# Reshaping an antibody Fv against a Bacillus group-specific protein

The target is a group-specific protein from Bacillus, or possibly one domain of it, and the antibody's site lies mainly on its helices.

Target sequence: MKENEKNVADKILEQLERRIDLIATKFMNGKSDRLESQKELEGIEGICRDILNTLYPIAEEKTKSINELFMKTSELLRV

Starting Fv: VH: QVQLQQSGPRLVRPSQTLSLTCAISGDSISNTNNVWSWIRQSPSRGLEWLGRTLLYKKWFNDYAVSVKSRITVNPDTSRNQFTLQLNSVTPEDTALYYCARFVLKPDDYYFDYWGQGTLVTVSS VL: QSALTQPASVSGSPGQSITISCTGTSSDVGGFNSVTWYQQHPDKAPKVLLYYVSKRASGVSSRFSGSKSGNTASLTISGLQAEDQADYHCSSPDRNPPNVFGGGTKLTVL

Computed backbone of the complex, before any changes:
Amino acid sequence: MKENEKNVADKILEQLERRIDLIATKFMNGKSDRLESQKELEGIEGICRDILNTLYPIAEEKTKSINELFMKTSELLRV
Amino acid sequence: QVQLQQSGPRLVRPSQTLSLTCAISGDSISNTNNVWSWIRQSPSRGLEWLGRTLLYKKWFNDYAVSVKSRITVNPDTSRNQFTLQLNSVTPEDTALYYCARFVLKPDDYYFDYWGQGTLVTVSS
Amino acid sequence: QSALTQPASVSGSPGQSITISCTGTSSDVGGFNSVTWYQQHPDKAPKVLLYYVSKRASGVSSRFSGSKSGNTASLTISGLQAEDQADYHCSSPDRNPPNVFGGGTKLTVL
Repeated sequence: MKENEKNVADKILEQLERRIDLIATKFMNGKSDRLESQKELEGIEGICRDILNTLYPIAEEKTKSINELFMKTSELLRV
Repeated sequence: QVQLQQSGPRLVRPSQTLSLTCAISGDSISNTNNVWSWIRQSPSRGLEWLGRTLLYKKWFNDYAVSVKSRITVNPDTSRNQFTLQLNSVTPEDTALYYCARFVLKPDDYYFDYWGQGTLVTVSS
Repeated sequence: QSALTQPASVSGSPGQSITISCTGTSSDVGGFNSVTWYQQHPDKAPKVLLYYVSKRASGVSSRFSGSKSGNTASLTISGLQAEDQADYHCSSPDRNPPNVFGGGTKLTVL
């Protein structure tokens, strides 16, 4: 696995992680209600899955960690 | 081994508050991989999810719409336990009450450990 | 709020196969792949049997299998044994409440 590919992958995954965490944080701080937050998370579900599947061979541990974060955020936001 | 040990009164009078405690051993209540829930079971309604508490940076609680106005679930990190309080009970709240751990992992998404159950009777 | 529909009872003889259905709507069973089955023996708490429609929990016999089509999930028990006599509950995610249960099915082994 090339070092440059992993560095790029890690940066992409860090941005995805921050996006998921921002959705949860806005909800927890009362800046977004549950319905709005659920729609926002559902809106990124497809691209999130595609990025994680694409980058899994390059950054296995980080993609698993982000998948867990997505699952935890989804459970937090269930109505 | 994870164990959930329930305690609390089995008889409660109408209009009073039902209070139950679930003590956790073999796991931490602060484990962010798990959600701590109350479920009750009656012949007429079967299994009924009541509410939960979970830690995601801070504690959050969710309650079933049917009991939302009367229920509180409280984590107690110092005692590694969580409680159920259900206010203004009626005979319709008579049920076998369970606490349960919900696994919040991609490959394990279910209630894996349950308390022993507490049959609570609401009667004059 | 709405319970998933299961038959109230089902019976079979040792060695036979039986199937228990669990029917919901597009907002629960039809909308999620996280359908779970619990087995409950008398005076015991429910115990997870299958999750994610068809994955067996640790230590669960391959005699237990699951599937889903549309709004209906199915639990199949092959090679029925006396110890399989129990209540069986399905559950699914829903938007409110987070988990909805079926009414339960009493399996009698003749």

Numbering runs sequentially along each chain. All structures and binding changes here were predicted by computer, and none was measured.

At the start, heavy CDR2 covered a hydrophobic patch around target Met28 and Leu76, while heavy CDR3 lay against target Met71, Lys72 and Glu75. The light chain reached target Gln38, Glu42 and Arg78. Each mutant was built on the running best and compared with it.

## Heavy Arg52→Gln / heavy Lys58→Glu / light Arg95→Gln

Heavy Arg52 and light Arg95 formed salt bridges with target Glu75 and Glu42, respectively, and heavy Lys58 rested on target Met28. Computed binding went down sharply, and no reliable pose emerged. Stripping positive charge from beside those glutamates may have been responsible.

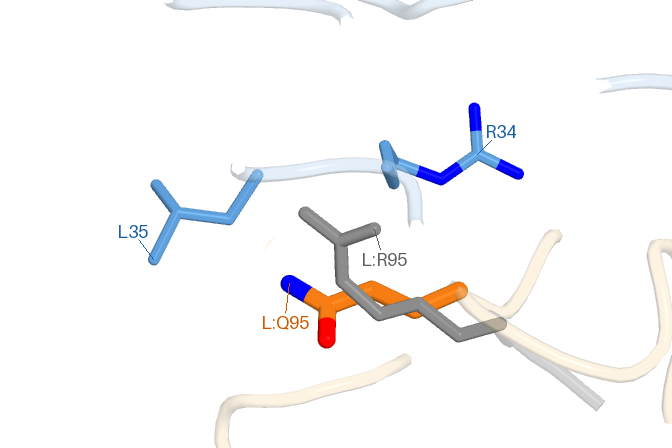
Light Arg95→Gln near target Arg34 and Leu35, with the old binder overlaid on the new pose (old side chain gray, new orange, target blue). Dashes in these pictures mark polar contacts in a single prediction; only those that persist from model to model count as bonds in the text.

## Heavy Thr32→Ile / heavy Phe60→Leu / light Asn96→Arg

Heavy Thr32 hydrogen-bonded to target Lys72, heavy Phe60 covered target Phe27, Met28 and Leu76, and light Asn96 had no lasting contact. The mutant was predicted to bind far worse. Its placement was uncertain, but isoleucine lacks threonine's hydroxyl, and leucine probably covered the patch less fully.

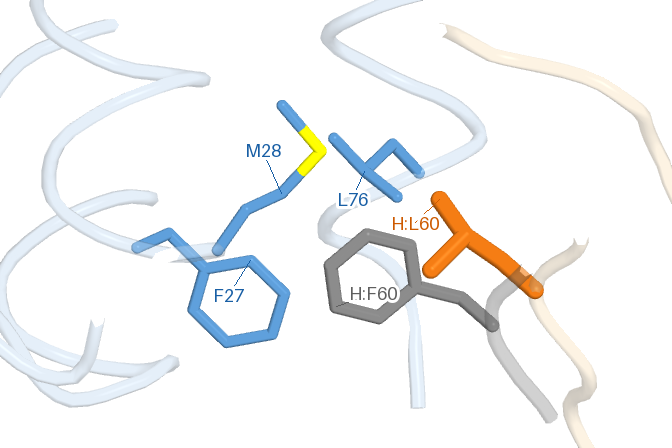
Heavy Phe60→Leu beside target Phe27, Met28 and Leu76.

## Heavy Val35→Ala / heavy Pro106→Lys

Heavy Val35 made no consistent contact, while heavy Pro106 sat against target Met71. The pair was computed to be strongly unfavorable and gave no trustworthy pose. Losing proline may have loosened CDR3, or the smaller alanine may have disturbed the antibody's own packing.

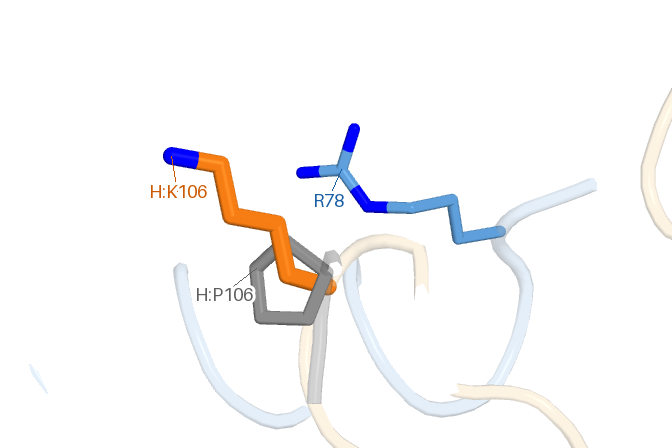
Heavy Pro106→Lys with target Arg78, the old binder overlaid on the new pose.

## Heavy Tyr56→Arg / heavy Tyr109→Asp / light Pro97→Ser

Heavy Tyr56 nestled among target Ala24, Met28, Leu69, Lys72 and Leu76, hydrogen-bonding to Thr73. Heavy Tyr109 touched target Met71 and hydrogen-bonded to Glu75 and Arg78; light Pro97 had no regular partner. This mutant was far inferior by the score and could not be placed reliably. A charge in heavy Tyr56's largely hydrophobic pocket was a plausible cause.

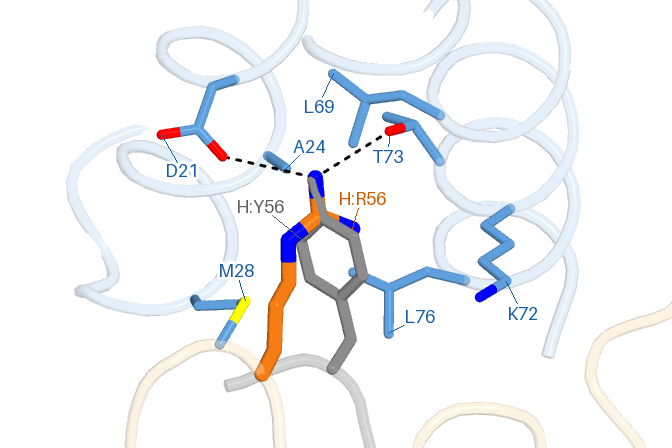
Heavy Tyr56→Arg among target Ala24, Met28, Thr73 and Leu76.

## Light Lys55→Asn / light Pro97→Ser / light Asn99→Trp

None of the original residues touched the target consistently. Computed binding went up substantially, and the mutant became the running best.

Light Ser97 grazed target Arg78 and Val79, light Trp99 brushed target Arg78, and light Asn55 remained uninvolved. Heavy Tyr56, Leu104 and Tyr109 gained packing against target Thr73, Met71 and Glu75, respectively, while some contacts disappeared, including light Arg95's salt bridge to target Glu42. Such faint direct contacts hardly explain the gain; a reshaped light CDR3 may have helped the heavy chain settle.

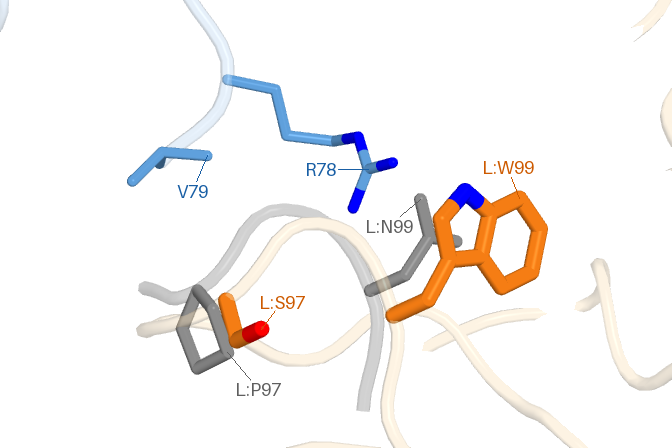
Light Asn99→Trp / light Pro97→Ser beside target Arg78 and Val79.

## Heavy Pro106→Trp / heavy Tyr109→Phe

Heavy Pro106 now lay against target Asn67, Glu68 and Met71, and heavy Tyr109 still hydrogen-bonded to target Glu75 and Arg78. These replacements were predicted to be very harmful. With no dependable pose, the suspects were tryptophan's bulk, the lost proline constraint and the missing hydroxyl.

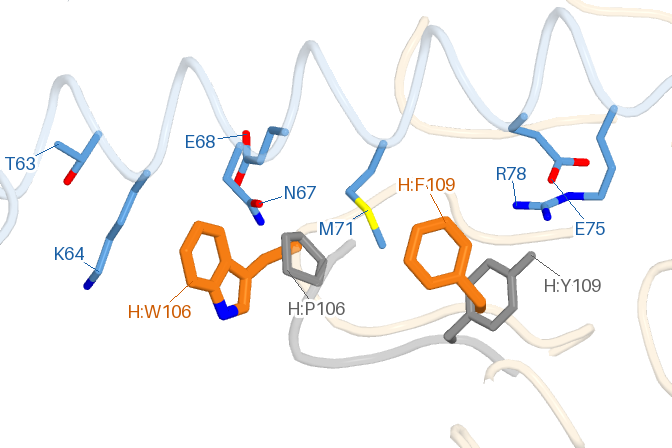
Heavy Pro106→Trp / heavy Tyr109→Phe with target Asn67, Glu68, Met71, Glu75 and Arg78.

## Heavy Thr32→Gln / light Pro93→Trp / light Arg95→Tyr

Heavy Thr32 bonded to target Lys72, light Pro93 leaned on target Arg78, and light Arg95 only skimmed target Val79. Computed binding dropped steeply, leaving the pose unresolved. The added aromatic rings may have crowded light CDR3.

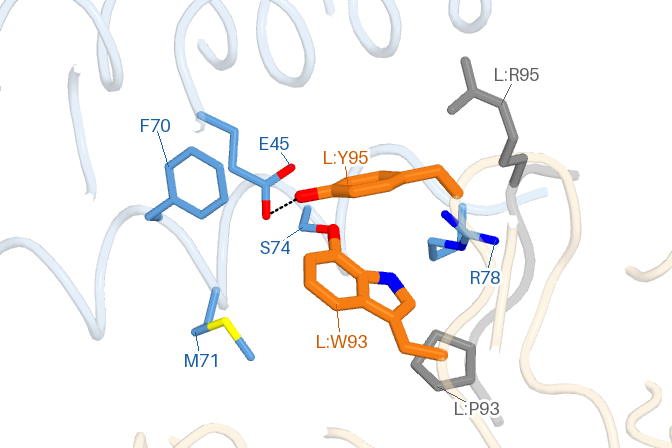
Light Arg95→Tyr / light Pro93→Trp with target Glu45, Phe70, Ser74 and Arg78, the old binder overlaid on the new pose.

## Heavy Thr32→Asp / heavy Lys105→Tyr / light Gly31→Arg

Heavy Thr32 held its hydrogen bond to target Lys72, heavy Lys105 grazed target Met71, and light Gly31 had no stable contact. By the score, the mutant was far inferior.

Heavy Asp32 and light Arg31 nevertheless formed salt bridges with target Lys72 and Glu42, respectively, and heavy Tyr105 met target Glu68. But the aspartate also sat near that glutamate, and heavy Pro106 lost its packing against target Glu68 and Met71. Repulsion and lost packing probably outweighed the new bridges.

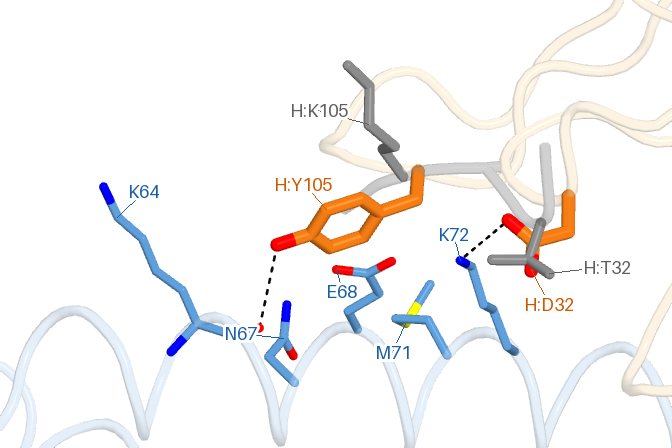
Heavy Lys105→Tyr / heavy Thr32→Asp near target Glu68, Met71 and Lys72.

## Heavy Lys105→Tyr / light Pro93→Phe

Heavy Lys105 scarcely reached target Met71, whereas light Pro93 rested against target Arg78. The combination was computed to be highly unfavorable, with no credible pose. Both positions had received aromatics in earlier unfavorable mutants, so either could have been at fault.

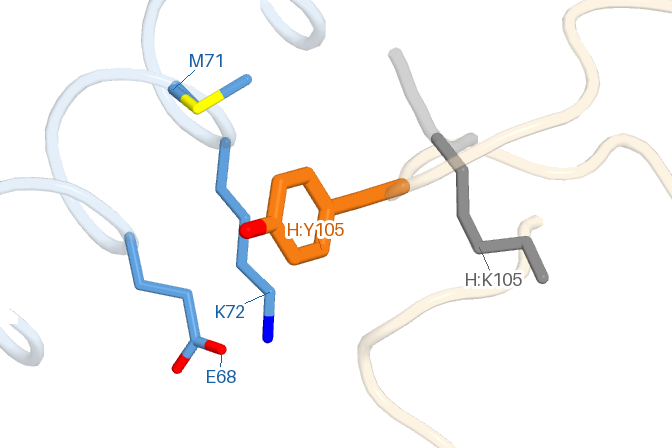
Heavy Lys105→Tyr with target Glu68, Met71 and Lys72, the old binder overlaid on the new pose.

## Light Asp94→Lys / light Arg95→Leu / light Asn96→Thr

Light Asp94 brushed target Arg78, and light Arg95 and Asn96 brushed target Val79. This mutant was predicted to bind worse. The new contacts were similarly marginal and explain little, although lysine may have been less welcome than aspartate near target Arg78.

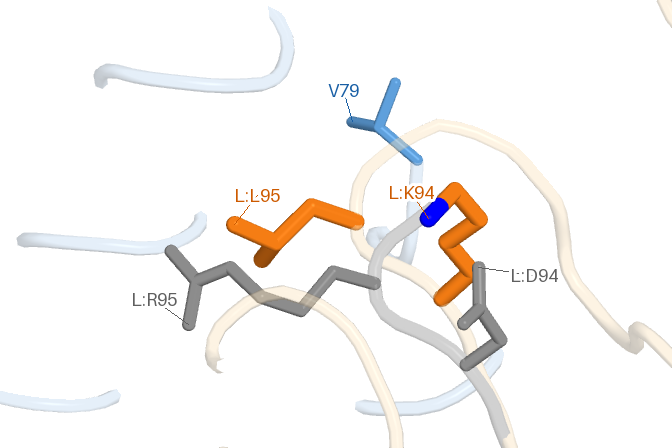
Light Asp94→Lys / light Arg95→Leu beside target Val79.

## Heavy Tyr56→Leu / light Arg95→Lys

Heavy Tyr56 filled its pocket and bonded to target Thr73, while light Arg95 just reached target Val79. Computed binding fell a long way, and the pose became uncertain. Since lysine preserved the charge, the tyrosine was the likelier loss: neither leucine nor the earlier arginine supplies its ring and hydroxyl.

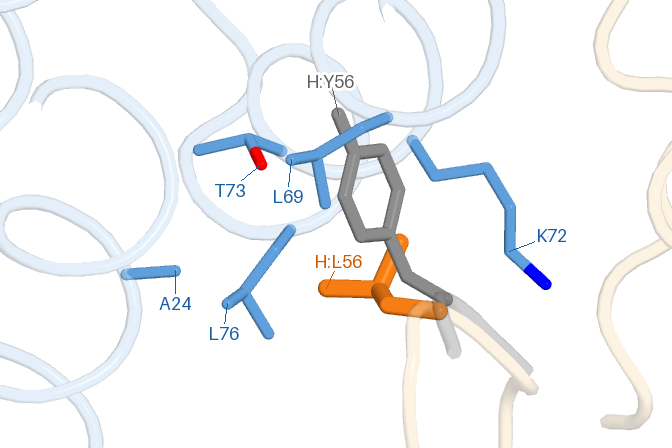
Heavy Tyr56→Leu with target Ala24, Leu69, Thr73 and Leu76, the old binder overlaid on the new pose.

## Heavy Asn33→Gln / heavy Leu104→Arg / heavy Pro106→Phe

Heavy Asn33 hydrogen-bonded to target Lys72, heavy Leu104 lay across target Met71, Lys72 and Glu75, and heavy Pro106 contacted target Asn67, Glu68 and Met71. The set was predicted to be severely harmful and yielded no convincing pose. Arginine may have repelled target Lys72, and removing proline may again have unsettled the loop.

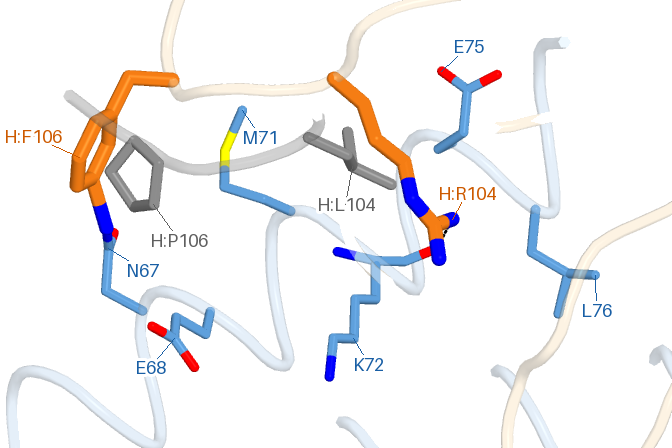
Heavy Leu104→Arg / heavy Pro106→Phe near target Glu68, Met71, Lys72 and Glu75.

## Heavy Tyr109→Ser / heavy Phe111→Arg

Heavy Tyr109 pressed against target Met71 and Glu75 and hydrogen-bonded to Glu75 and Arg78; heavy Phe111 had no persistent target contact. The mutant was predicted to bind better and became the running best.

Neither new residue steadily touched the target, but the pose shifted. Heavy Val35 met target Val79, and heavy Arg52 traded a hydrogen bond to the backbone of target Glu75 for one to that of Leu76, while approaching the like-charged target Arg34. Light Phe32 and Arg95 now lay around target Leu35. The benefit probably came indirectly, through this repositioning, and cannot be assigned to either replacement alone.

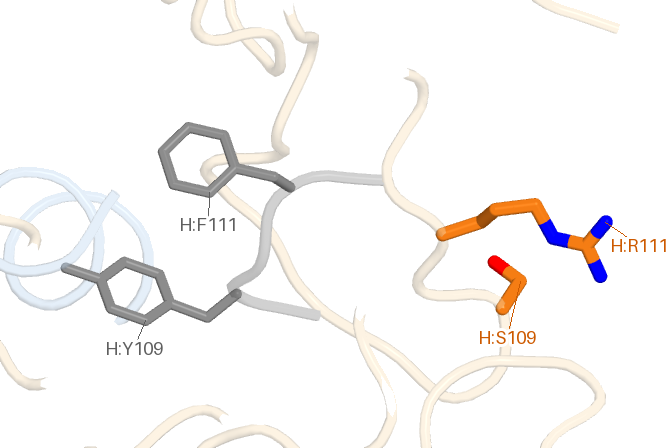
Heavy Tyr109→Ser / heavy Phe111→Arg, the old binder overlaid on the new pose, with no target residue near enough to draw.

## Light Phe32→Tyr / light Arg95→Ile

Light Phe32 covered target Arg34, Leu35 and Gln38 and made a backbone hydrogen bond to Arg78. Light Arg95 touched target Leu35 and formed a salt bridge with Asp33. Computed binding went down.

Light Tyr32 retained target Arg34 and Gln38, while light Ile95 touched target Asp33 and made a backbone hydrogen bond to Arg34. Losing the salt bridge, the bond to target Arg78 and the packing against Leu35 likely explained the decline.

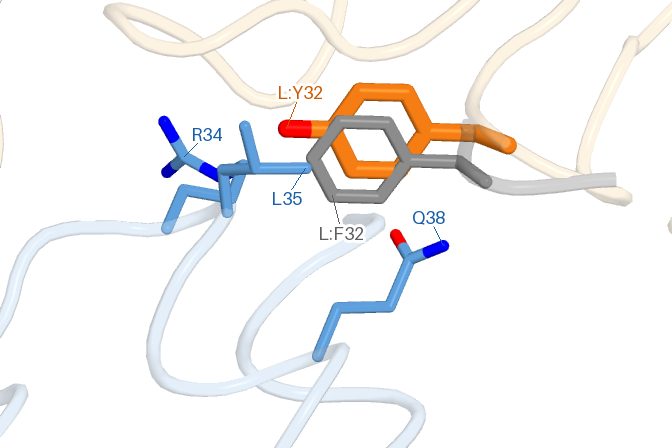
Light Phe32→Tyr beside target Arg34, Leu35 and Gln38.

## Heavy Phe60→Val / light Pro93→Tyr

Heavy Phe60 spanned target Phe27, Met28 and Leu76, and light Pro93 still met target Arg78. The pair was computed to be very unfavorable.

Heavy Val60 reached only target Met28. Light Tyr93 contacted target Arg34 and Arg78, but heavy Asn33 and light Asn96 lost hydrogen bonds, and light Pro98 lost its packing against target Arg78. Valine was probably too small, and tyrosine may have displaced its neighbors.

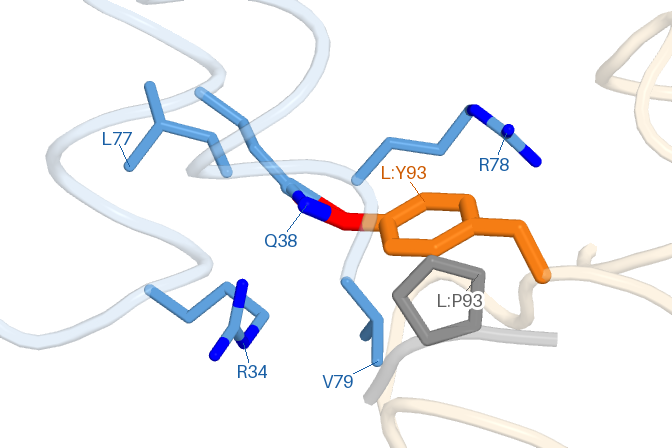
Light Pro93→Tyr among target Arg34, Gln38, Arg78 and Val79.

## The final design

The best design combined light Lys55→Asn / light Pro97→Ser / light Asn99→Trp with heavy Tyr109→Ser / heavy Phe111→Arg. It was predicted to bind far better than the start, with a confidently modelled interface.

Final Fv: VH: QVQLQQSGPRLVRPSQTLSLTCAISGDSISNTNNVWSWIRQSPSRGLEWLGRTLLYKKWFNDYAVSVKSRITVNPDTSRNQFTLQLNSVTPEDTALYYCARFVLKPDDSYRDYWGQGTLVTVSS VL: QSALTQPASVSGSPGQSITISCTGTSSDVGGFNSVTWYQQHPDKAPKVLLYYVSNRASGVSSRFSGSKSGNTASLTISGLQAEDQADYHCSSPDRNSPWVFGGGTKLTVL

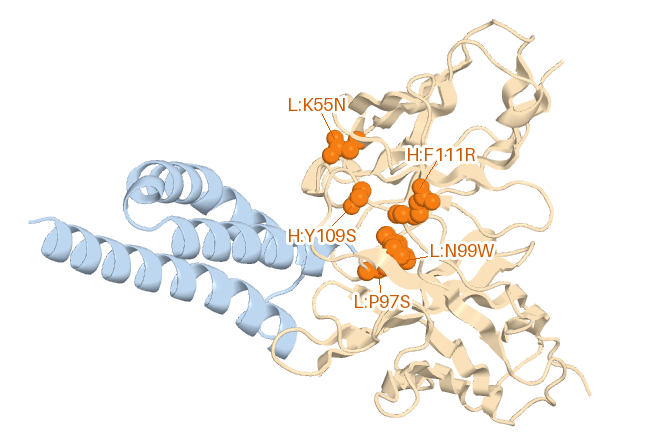
The final complex, with the target pale blue, the binder pale orange and side chains that differ from the start as orange spheres.

## What this target wants from a binder

Because replacements always came in groups, preferences at single positions are inferences. The predictions favored aromatics on the hydrophobic patch around target Met28 and Leu76: heavy Tyr56, which also bonded to target Thr73, and heavy Phe60. Along the adjoining helix face, they favored polar heavy Thr32 and Asn33 at target Lys72, with nonpolar heavy Leu104 and Pro106 nearby.

Complementary charges surrounded this core, with heavy Lys57, Asp62 and Lys105 pairing with target Asp21, Arg34 and Glu68, respectively, and light Arg95 with target Asp33. Light Phe32 covered target Leu35, while light Tyr52, Pro93, Pro98 and Trp99 gathered around target Arg78 and Val79. Serine at heavy 109 was favored alongside arginine at heavy 111, despite surrendering direct contacts.

The predictions argued against shrinking the heavy CDR2 aromatics, putting large side chains in place of heavy Pro106 or light Pro93, placing an acid near target Glu68, and adding salt bridges at the expense of existing packing.